Designing an antibody against an HxlR family regulator

Picture an isoleucine on a loop, followed by two prolines: a greasy patch with arginines nearby. It is the most distinctive feature of our site on an HxlR family transcriptional regulator from Pseudomonadota. Every structure and binding effect here is inferred by computation rather than observed.

Here is the target: MSIEPQQLPADCRRARDILARVGDKWTILLLMVLGDRRMRFTELHRAINGISERMLTVTLRNLEHDGILIRTVYLTIPPRVEYELSDRGRSFKLALAPIGRWVMENQTDIEEARERIRERSPEDSAVVDD

And here is the starting antibody Fv: VH: EVQLVESGGGLVQPGGSLRLSCAASEFTFDEFIYSWVRQAPGKGLEWVSVIVSKTRIRYADSVKGRFTISRDNSKNTLYLQMNSLRAEDTGVYYCARFDFSDRVYWGQGTLVTVSS VL: DIQMTQSPSSLSASVGDRVTITCQASQDVSFYLNWYQQKPGKAPKLLIFDGKLSDTGVPSRFSASGSGTDFTFTISSLQPEDIATYYCHQNYEQHSTFGQGTRLEIK

Predicted starting complex, target first:
């Protein structure tokens, strides 16, 4: 019995681009920090330890383009700019919640496995010779 | 580095017109919010106008109907068309760029003098 | 329009001094108050926005507090390069306004 390869849909390029957002840790952190809040760029930058301004700018732009967050510009002088999750963004955050729970439940075991691999010599690995 | 350079200032009689220009050094000109702010001699700052897009523009009441802000994305240039100039329009006019990252960048200013 | 009144209008202090400037709005502006620094012959520079925020390029000696109608800007230890005029600016409503300015000089 053989398992046939799964065929990709005709629009897999678009799906792949959206899925790339899931794999970006800055995206996930941004969703968690924003929550139901409306925040300034400077507040987000301070809240997400280690993100560069360039990376935050790119992440916000991508999520706005995907309709996951809303950028609101108040036409004051100078303008105030605030960010919040859209309804789609809140839905996306909820869809990620089970993944976050899985990570929390498994992170210790994963780190222990990593330590075991780091302590192994290359000679300890199984070698298949043909 | 961001550089904004204003030009087009000068001496003009009341009722006259001037067009100020602000050349931006950054390639992505159309991704930012631009504003004009003026400062009368010996006085504080006064905002004049802001442009976010072709349809999202604001003016101070003191200049509404007389001044028009616009931008030419192909030339990376912001404009302020000033008509029906008055003595109280005299001052240094600054171009400002607001990034969506809460930063504000300023030009060096151009002097407009309205007197007979 | 909301009027912004700064105090004092001018101030002299020594290097190392703590400097305090106050700003009073004629109406409640929540926390939407900015502080600008303008050195002679130069364009203004935004130091503080939304009552307490600043970017990483602004020295930590600059701080601000307040909400509603009463706001305070502080330089914790005055440096020679801080000679400037400082403006408060309400950004609450569409017709934002600046205070009249506070000239800061070194003794």
């Amino acid at each position: 019995m053989s398992i046939e390869p799964q065929q990709l849909p005709a629009d897999c390029r678009r799906a792949r681009d959206i899925l790339a957002r899931v794999g970006d840790k800055w995206t996930i952190l941004l969703l968690m920090v924003l929550g139901d809040r409306r925040m300034r760029f400077t507040e987000l930058h301070r809240a997400i330890n280690g993100i560069s301004e360039r990376m935050l700018t790119v992440t916000l732009r991508n999520l706005e383009h995907d309709g996951i967050l809303i950028r609101t510009v108040y036409l004051t002088i100078p303008p105030r700019v605030e960010y919040e999750l859209s309804d789609r963004g809140r839905s996306f955050k909820l869809a990620l919640a089970p993944i976050g729970r899985w990570v929390m439940e498994n992170q210790t075991d994963i780190e222990e496995a990593r330590e075991r691999i780091r302590e192994r010599s290359p000679e300890d690995s199984a070698v298949v010779d043909d | 580095e961001v550089q904004l350079v204003e030009s087009g200032g000068g001496l003009v009689q009341p009722g006259g017109s001037l067009r100020l220009s602000c050349a931006a050094s950054e390639f992505t000109f159309d991704e930012f919010i631009y504003s004009w702010v003026r400062q009368a001699p010996g006085k504080g700052l006064e905002w004049v106008s802001v442009i976010v897009s072709k349809t999202r523009i604001r003016y101070a009441d003191s200049v509404k109907g007389r001044f028009t802000i616009s931008r030419d994305n192909s030339k990376n240039t912001l404009y302020l068309q000033m008509n029906s100039l008055r003595a109280e329009d005299t001052g240094v006019y600054y171009c400002a760029r607001f990034d969506f990252s809460d930063r504000v960048y300023w030009g060096q200013g151009t002097l407009v003098t309205v007197s007979s | 329009d909301i009027q912004m009144t700064q105090s004092p209008s001018s101030l002299s202090a020594s290097v190392g001094d703590r400097v305090t400037i106050t700003c009073q709005a004629s109406q409640d502006v929540s926390f939407y108050l900015n502080w600008y620094q303008q050195k002679p012959g130069k364009a203004p520079k935004l130091l503080i926005f939304d009552g307490k925020l600043s970017d990483t390029g602004v020295p930590s000696r600059f701080s601000a507090s307040g909400s509603g109608t009463d706001f305070t800007f502080t330089i914790s230890s005055l440096q020679p390069e801080d000679i400037a005029t400082y403006y408060c600016h309400q950004n609450y409503e569409q017709h934002s306004t600046f205070g009249q300015g506070t000239r800061l000089e070194i003794k």

Antibody residues are marked HC for heavy chain or LC for light chain, and numbered sequentially along each. Residues with no chain label are the target's.

Our isoleucine is Ile77, in the loop from Leu75 to Pro79. Beside it run strands carrying Arg71, Val73, Arg80, Val81 and Tyr83, and the site continues to Arg40 and the helical residues Phe41, Thr42, Arg46 and Glu53. Each round edits the baseline, our best design so far, and is compared with it.

Round 1. The interaction between the target and the variant with HC R58N, LC Y32W and LC E93Y is predicted to suffer. In CDR-H2, Asn58 keeps the arginine's hydrogen bond to the Leu75 backbone but no longer packs against that residue, perhaps because it is too short. LC Trp32 rests on Arg80 as tyrosine did, and LC position 93 still only grazes Thr76. Elsewhere, HC Asp102 loses its bond to the Phe41 backbone. We keep the starting design.

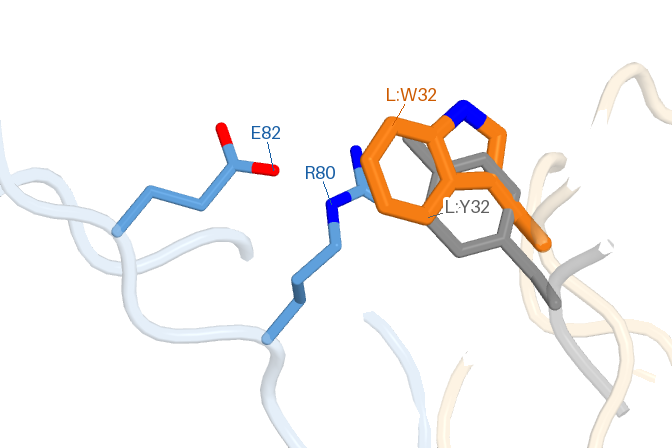
LC Y32W beside Arg80 and Glu82, with the old side chain gray, the new one orange and the target's residues blue. Here and below, any dashes link polar atoms that lie close in one sampled model; the text counts only contacts that most of the models share.

Round 2. Let's talk about HC I33M, HC F98Y and HC S101T. Together they are predicted to help binding. In CDR-H1, Met33 keeps Pro79 but lets go of Val73. In CDR-H3, Tyr98 gives up Val81 and stays on Pro78 and Pro79, a natural pairing since proline stacks well on aromatic rings. Thr101 meets Phe41 as serine did. These contacts don't explain the gain, but all three edits enter the baseline.

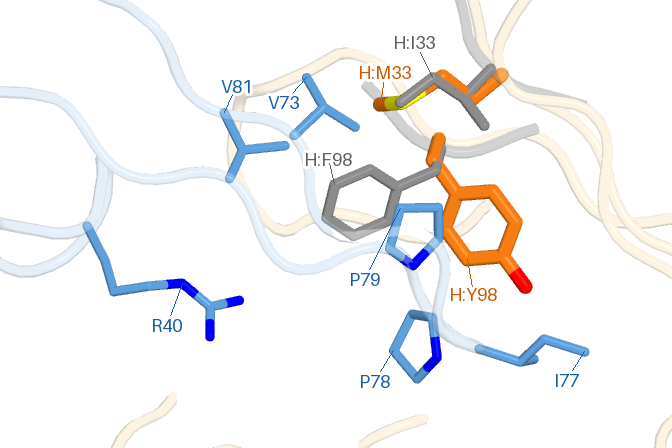
HC F98Y and HC I33M near Val73, Pro78, Pro79 and Val81.

Round 3. Introduce HC V50Y and LC S54E and what you get is a steep decline in predicted binding. HC Tyr50 lies against Leu75 and Ile77, like the valine before it, and LC Glu54 retains a backbone hydrogen bond to Arg46. However, HC Arg58 loses its bond to the Leu75 backbone, and LC Asp50 its salt bridge with Arg40. The bulky ring may crowd the loop. Both edits are dropped.

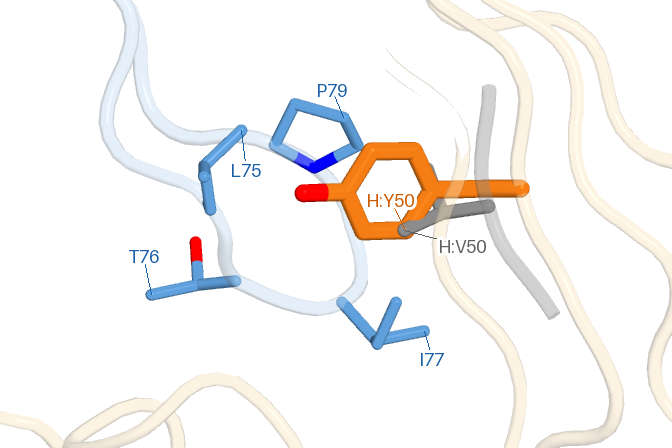
HC V50Y next to Leu75, Thr76, Ile77 and Pro79.

Round 4. With HC T101R and HC D102N, the modelled interaction suffers badly. Arg101 still contacts Phe41. Asp102, though, was packing against Arg40, forming a salt bridge with it and hydrogen bonding to both the side chain and backbone of Thr42. Neutral Asn102 manages only hydrogen bonding to Arg40. Losing the carboxylate is the likely problem, although the added positive charge may contribute. The baseline stands.

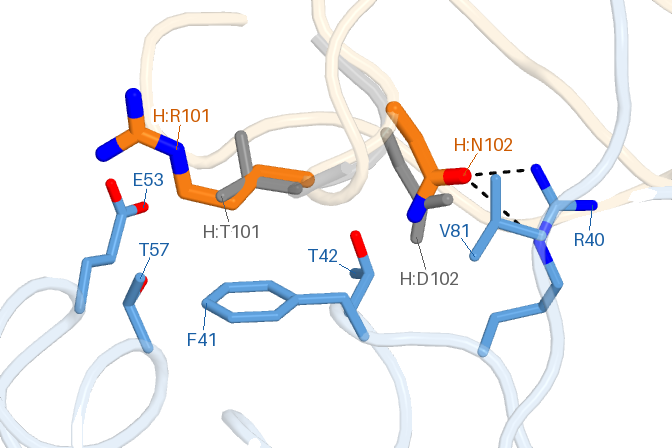
HC D102N and HC T101R near Arg40, Phe41 and Thr42.

Round 5. Now consider HC R103K, LC Y32F and LC D55Q. They help binding in the prediction. HC Lys103 preserves the salt bridge with Glu53, and LC Phe32 packs on Arg80 without needing a hydroxyl. LC Gln55 loses the aspartate's faint contact with Thr42 and Arg46, while its neighbour, LC Thr56, gains a hydrogen bond to Glu53. That bond may contribute, though LC Asn91 loses one to Arg80. We carry all three edits forward.

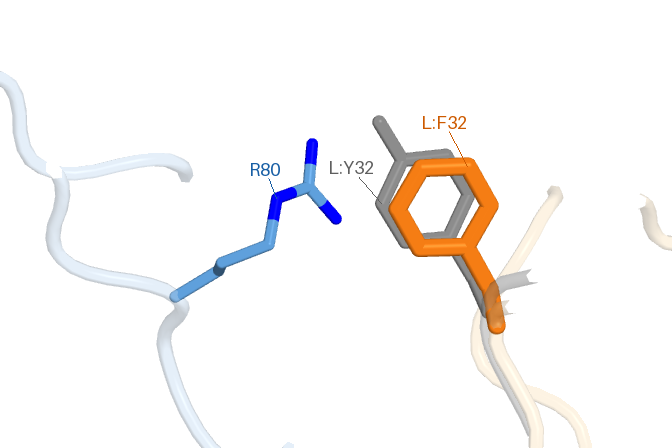
LC Y32F beside Arg80.

Round 6. Introduce HC R58M, HC F100R and LC F49I and predicted binding falls sharply. HC Phe100 was lying across Arg71, Val73 and Val81, with its backbone bonded to Tyr83. Of those, the arginine keeps only Arg71. It finds a salt bridge with Glu64, but sits close to Arg61 and Arg71, which probably repel it. HC Met58 loses the bond to the Leu75 backbone, and framework residue LC Ile49 hardly reaches Arg40 and Thr42, where phenylalanine packed. We keep none of these.

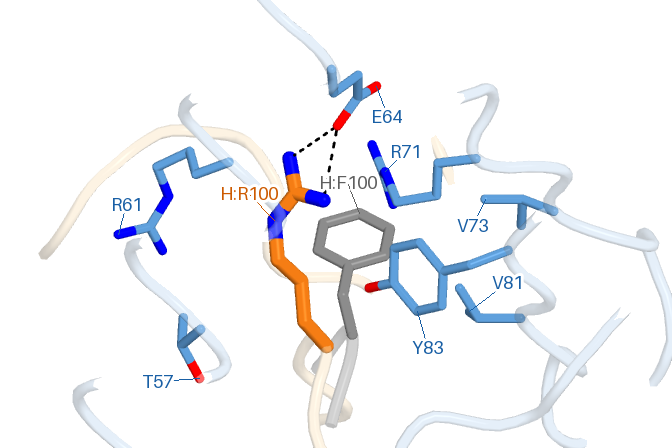
HC F100R among Arg61, Glu64, Arg71, Val73, Val81 and Tyr83.

Round 7. The computed interaction is essentially unaffected by HC T101L and LC S54N. HC Leu101 stays on Phe41 and extends to Glu53, and LC Asn54 makes a backbone hydrogen bond to Arg46, while HC Phe100 slips off Val73. There seems to be room for a larger side chain beside Phe41, but the baseline stays.

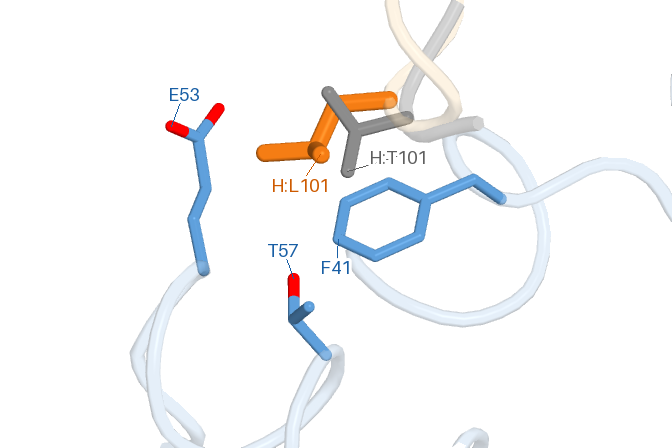
HC T101L near Phe41, Glu53 and Thr57.

Round 8. Let's turn to HC F100L and LC N91R. They are predicted to hurt binding severely. In CDR-L3, Asn91 was packing against Thr76 and Ile77 and hydrogen bonding to Thr76 and the backbone of Ile77 and Pro78. The arginine gives all that up and lands near Arg40, a like charge. HC Leu100 holds on to Arg71 alone, and LC Phe32 leaves Arg80. Two parts of the interface loosen together, and we discard the pair.

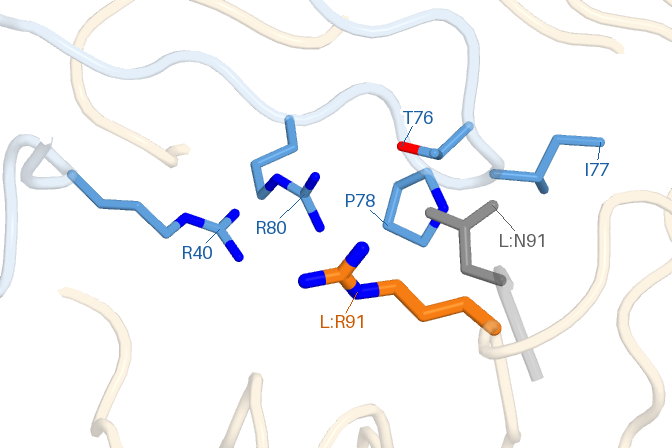
LC N91R with Arg40, Thr76, Ile77, Pro78 and Arg80.

Round 9. Introduce HC Y98N, HC T101G and LC F49S and you get a large predicted decline. The complex cannot be modelled with confidence, so we have no new contacts to read. We can say what is removed: the ring on Pro78 and Pro79, the side chain on Phe41, and the ring on Arg40 and Thr42. Plausibly that is too much packing to lose. The baseline is unchanged.

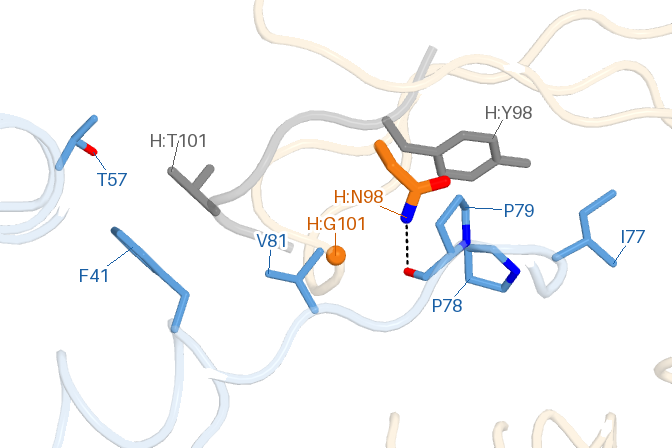
HC Y98N and HC T101G shown with Phe41, Pro78 and Pro79.

Round 10. For the variant with HC Y98V, HC K103R and LC F49T, the predicted interaction suffers heavily. HC Val98 reaches Pro79 but not Pro78, and LC Thr49 makes no lasting contact. HC Arg103 still pairs with Glu53, although LC Thr56 loses its bond there. Since the salt bridge survives, the missing rings are the likelier cause. These edits go no further.

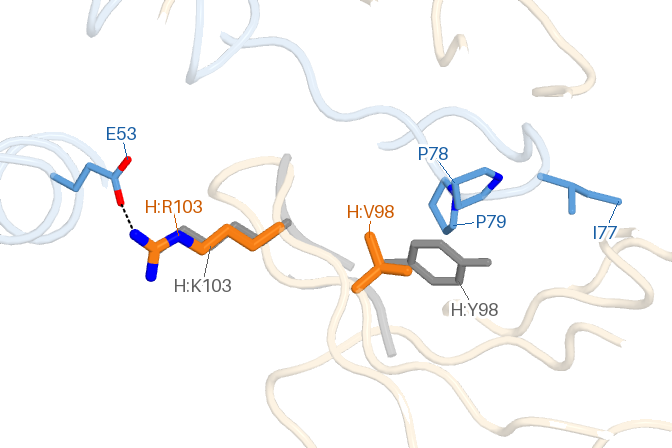
HC Y98V and HC K103R with Glu53, Pro78 and Pro79.

Round 11. Let's talk about HC F100L and LC H95T. They leave predicted binding about where it was. This time HC Leu100 keeps Arg71, Val81 and the backbone bond to Tyr83, giving up Val73. LC position 95 has no steady contact before or after. So leucine can serve here, which suggests that LC N91R drove much of the loss in round 8. We stay with the baseline.

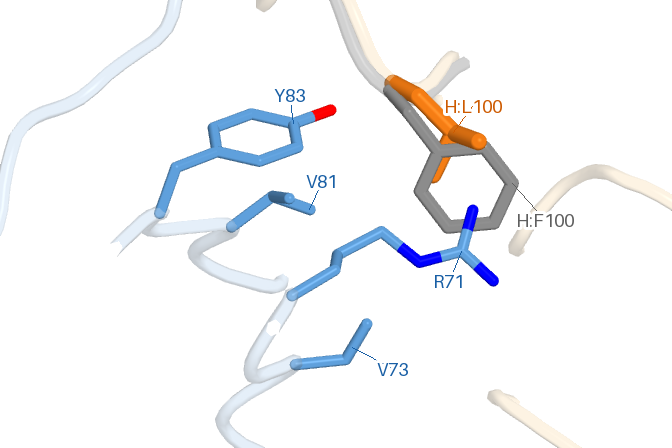
HC F100L against Arg71, Val73, Val81 and Tyr83.

Round 12. Introduce HC T101I and LC S54D and the result is a decline in modelled binding. HC Ile101 still sits on Phe41, and LC Asp54 merely brushes Arg40, Thr42 and Arg46. The changes are mostly indirect: LC Phe49 trades Thr42 for Pro78, and LC Thr56 loses Glu53. As in round 3, an acid at LC position 54 accompanies a loss, but neither round isolates it. We drop both edits.

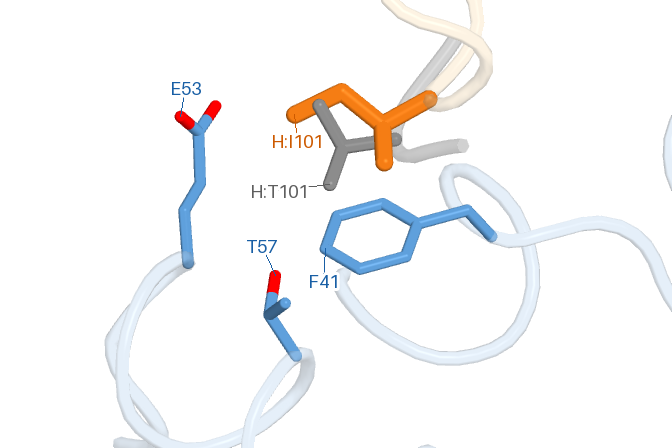
HC T101I near Phe41, Glu53 and Thr57.

Round 13. The predicted interaction is little affected by HC R56K, HC I57D and LC F32L. HC Lys56 loses the arginine's hydrogen bond to the Val73 backbone, HC position 57 remains at the fringe of Leu75, and LC Leu32 packs on Arg80 in place of the ring. Apparently neither that bond nor that ring is essential. The baseline holds.

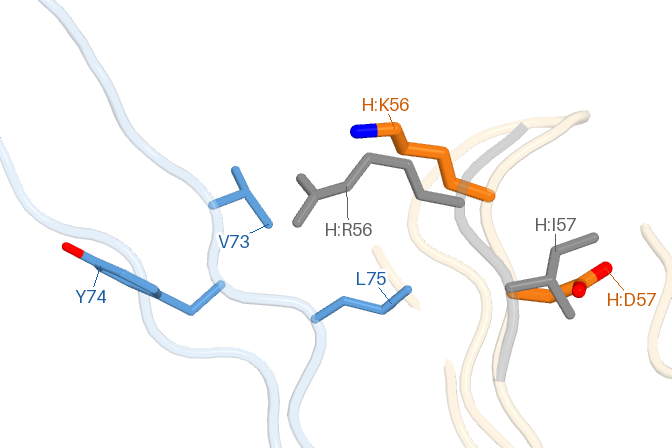
HC R56K and HC I57D beside Val73, Tyr74 and Leu75.

Round 14. Consider HC F32L and LC N91Y. They are predicted to help binding. HC position 32 has no steady contact with either side chain. LC Tyr91 gives up the asparagine's hydrogen bonds to the loop, packs along Thr76, Ile77 and Pro78, and hydrogen bonds to Arg80. That arginine also gains packing from LC Phe31 and a salt bridge from LC Asp50. A broad ring with a polar tip plausibly suits a greasy loop beside a charge, although tyrosine is never tested alone. Both edits join the baseline.

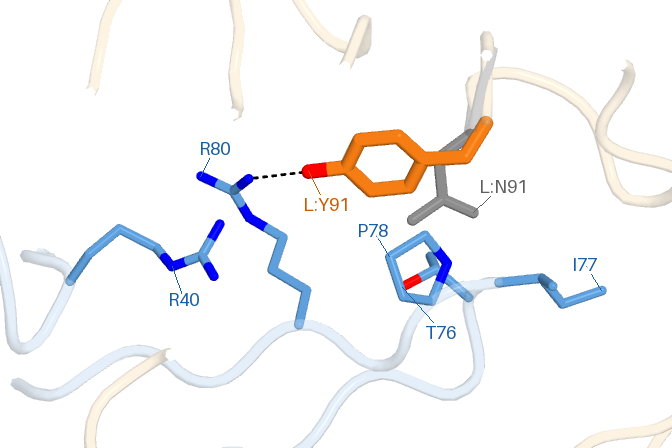
LC N91Y with Thr76, Ile77, Pro78 and Arg80.

Round 15. Introduce HC M33L, HC R58Y and HC F100L and what you get is a steep predicted decline. Leu33 keeps Val73 and Pro79 but loses Val81, which methionine reaches in this baseline. Tyr58 stays on Leu75, without the backbone bond or the packing on Ile77. Leu100 again retains only Arg71. Given round 11, the cost probably comes from the other edits or from the combination. We keep the baseline.

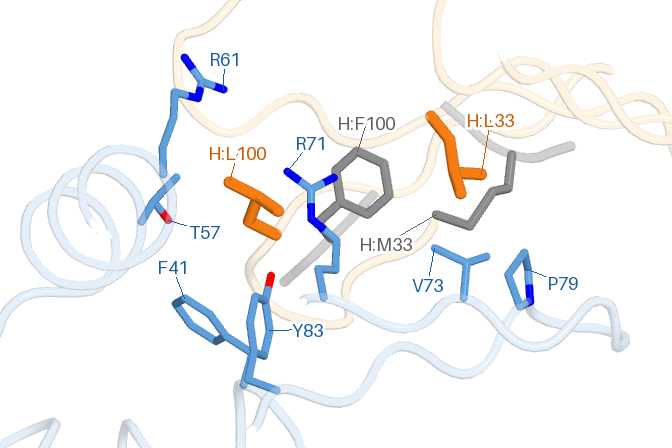
HC F100L and HC M33L near Arg71, Val73, Pro79 and Tyr83.

Round 16. With HC V52I and LC S54T, the computed interaction is about the same. HC Ile52 covers Val73, Leu75 and Pro79 just as valine does, so its extra carbon finds no new partner. LC Thr54 adds hydrogen bonding to Arg46, while HC Arg56 stops packing on Leu75. Neither edit is kept.

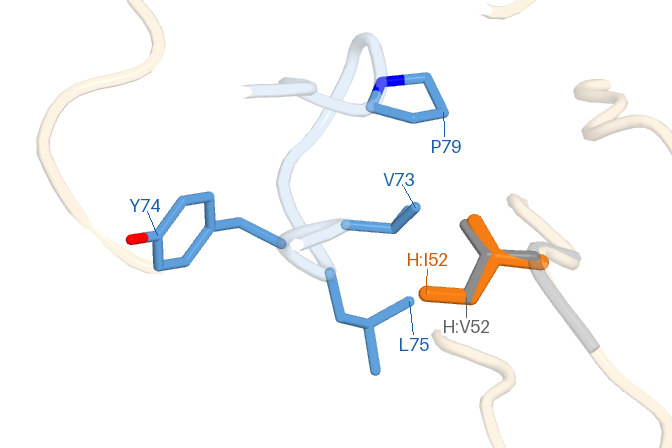
HC V52I against Val73, Leu75 and Pro79.

The best design is therefore the one from round 14, predicted to bind far better than the start, with a confidently modelled interface. It carries HC F32L, I33M, F98Y, S101T and R103K, along with LC Y32F, D55Q and N91Y.

Here is its sequence: VH: EVQLVESGGGLVQPGGSLRLSCAASEFTFDELMYSWVRQAPGKGLEWVSVIVSKTRIRYADSVKGRFTISRDNSKNTLYLQMNSLRAEDTGVYYCARYDFTDKVYWGQGTLVTVSS VL: DIQMTQSPSSLSASVGDRVTITCQASQDVSFFLNWYQQKPGKAPKLLIFDGKLSQTGVPSRFSASGSGTDFTFTISSLQPEDIATYYCHQYYEQHSTFGQGTRLEIK

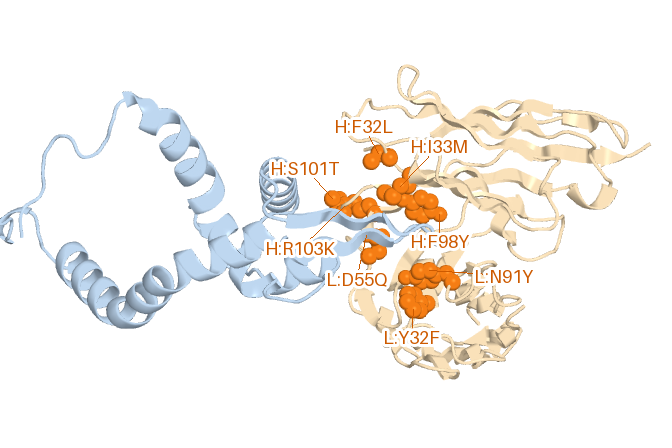
The whole final complex, with the target pale blue, the binder pale orange and the side chains that differ from the start as orange spheres.

So what does this target want? Remembering that the edits always come in groups, the predictions favor a hydrophobic cradle for the loop from Leu75 to Pro79. That means aromatic rings at HC 98 and LC 91, tyrosine in our best design, supported by HC Met33, Trp47, Val50 and Val52. HC Arg58 both packs on the loop and bonds to its backbone. The strand surface calls for a hydrophobe at HC 100, where phenylalanine keeps its contacts more reliably than leucine.

Around that core, the predictions favor complementary charges: HC Asp102 for Arg40, LC Asp50 for Arg40 and Arg80, and HC Lys103 for Glu53. LC Phe49 covers Arg40 and Thr42, and LC 32 supplies a ring or a leucine against Arg80.

They argue against arginine at HC 100 or LC 91, where it meets the target's own arginines, and against neutralizing HC Asp102. Be wary, too, of shrinking the rings at HC 98 and LC 49, replacing HC Arg58, adding bulk at HC 50 or placing an acid at LC 54.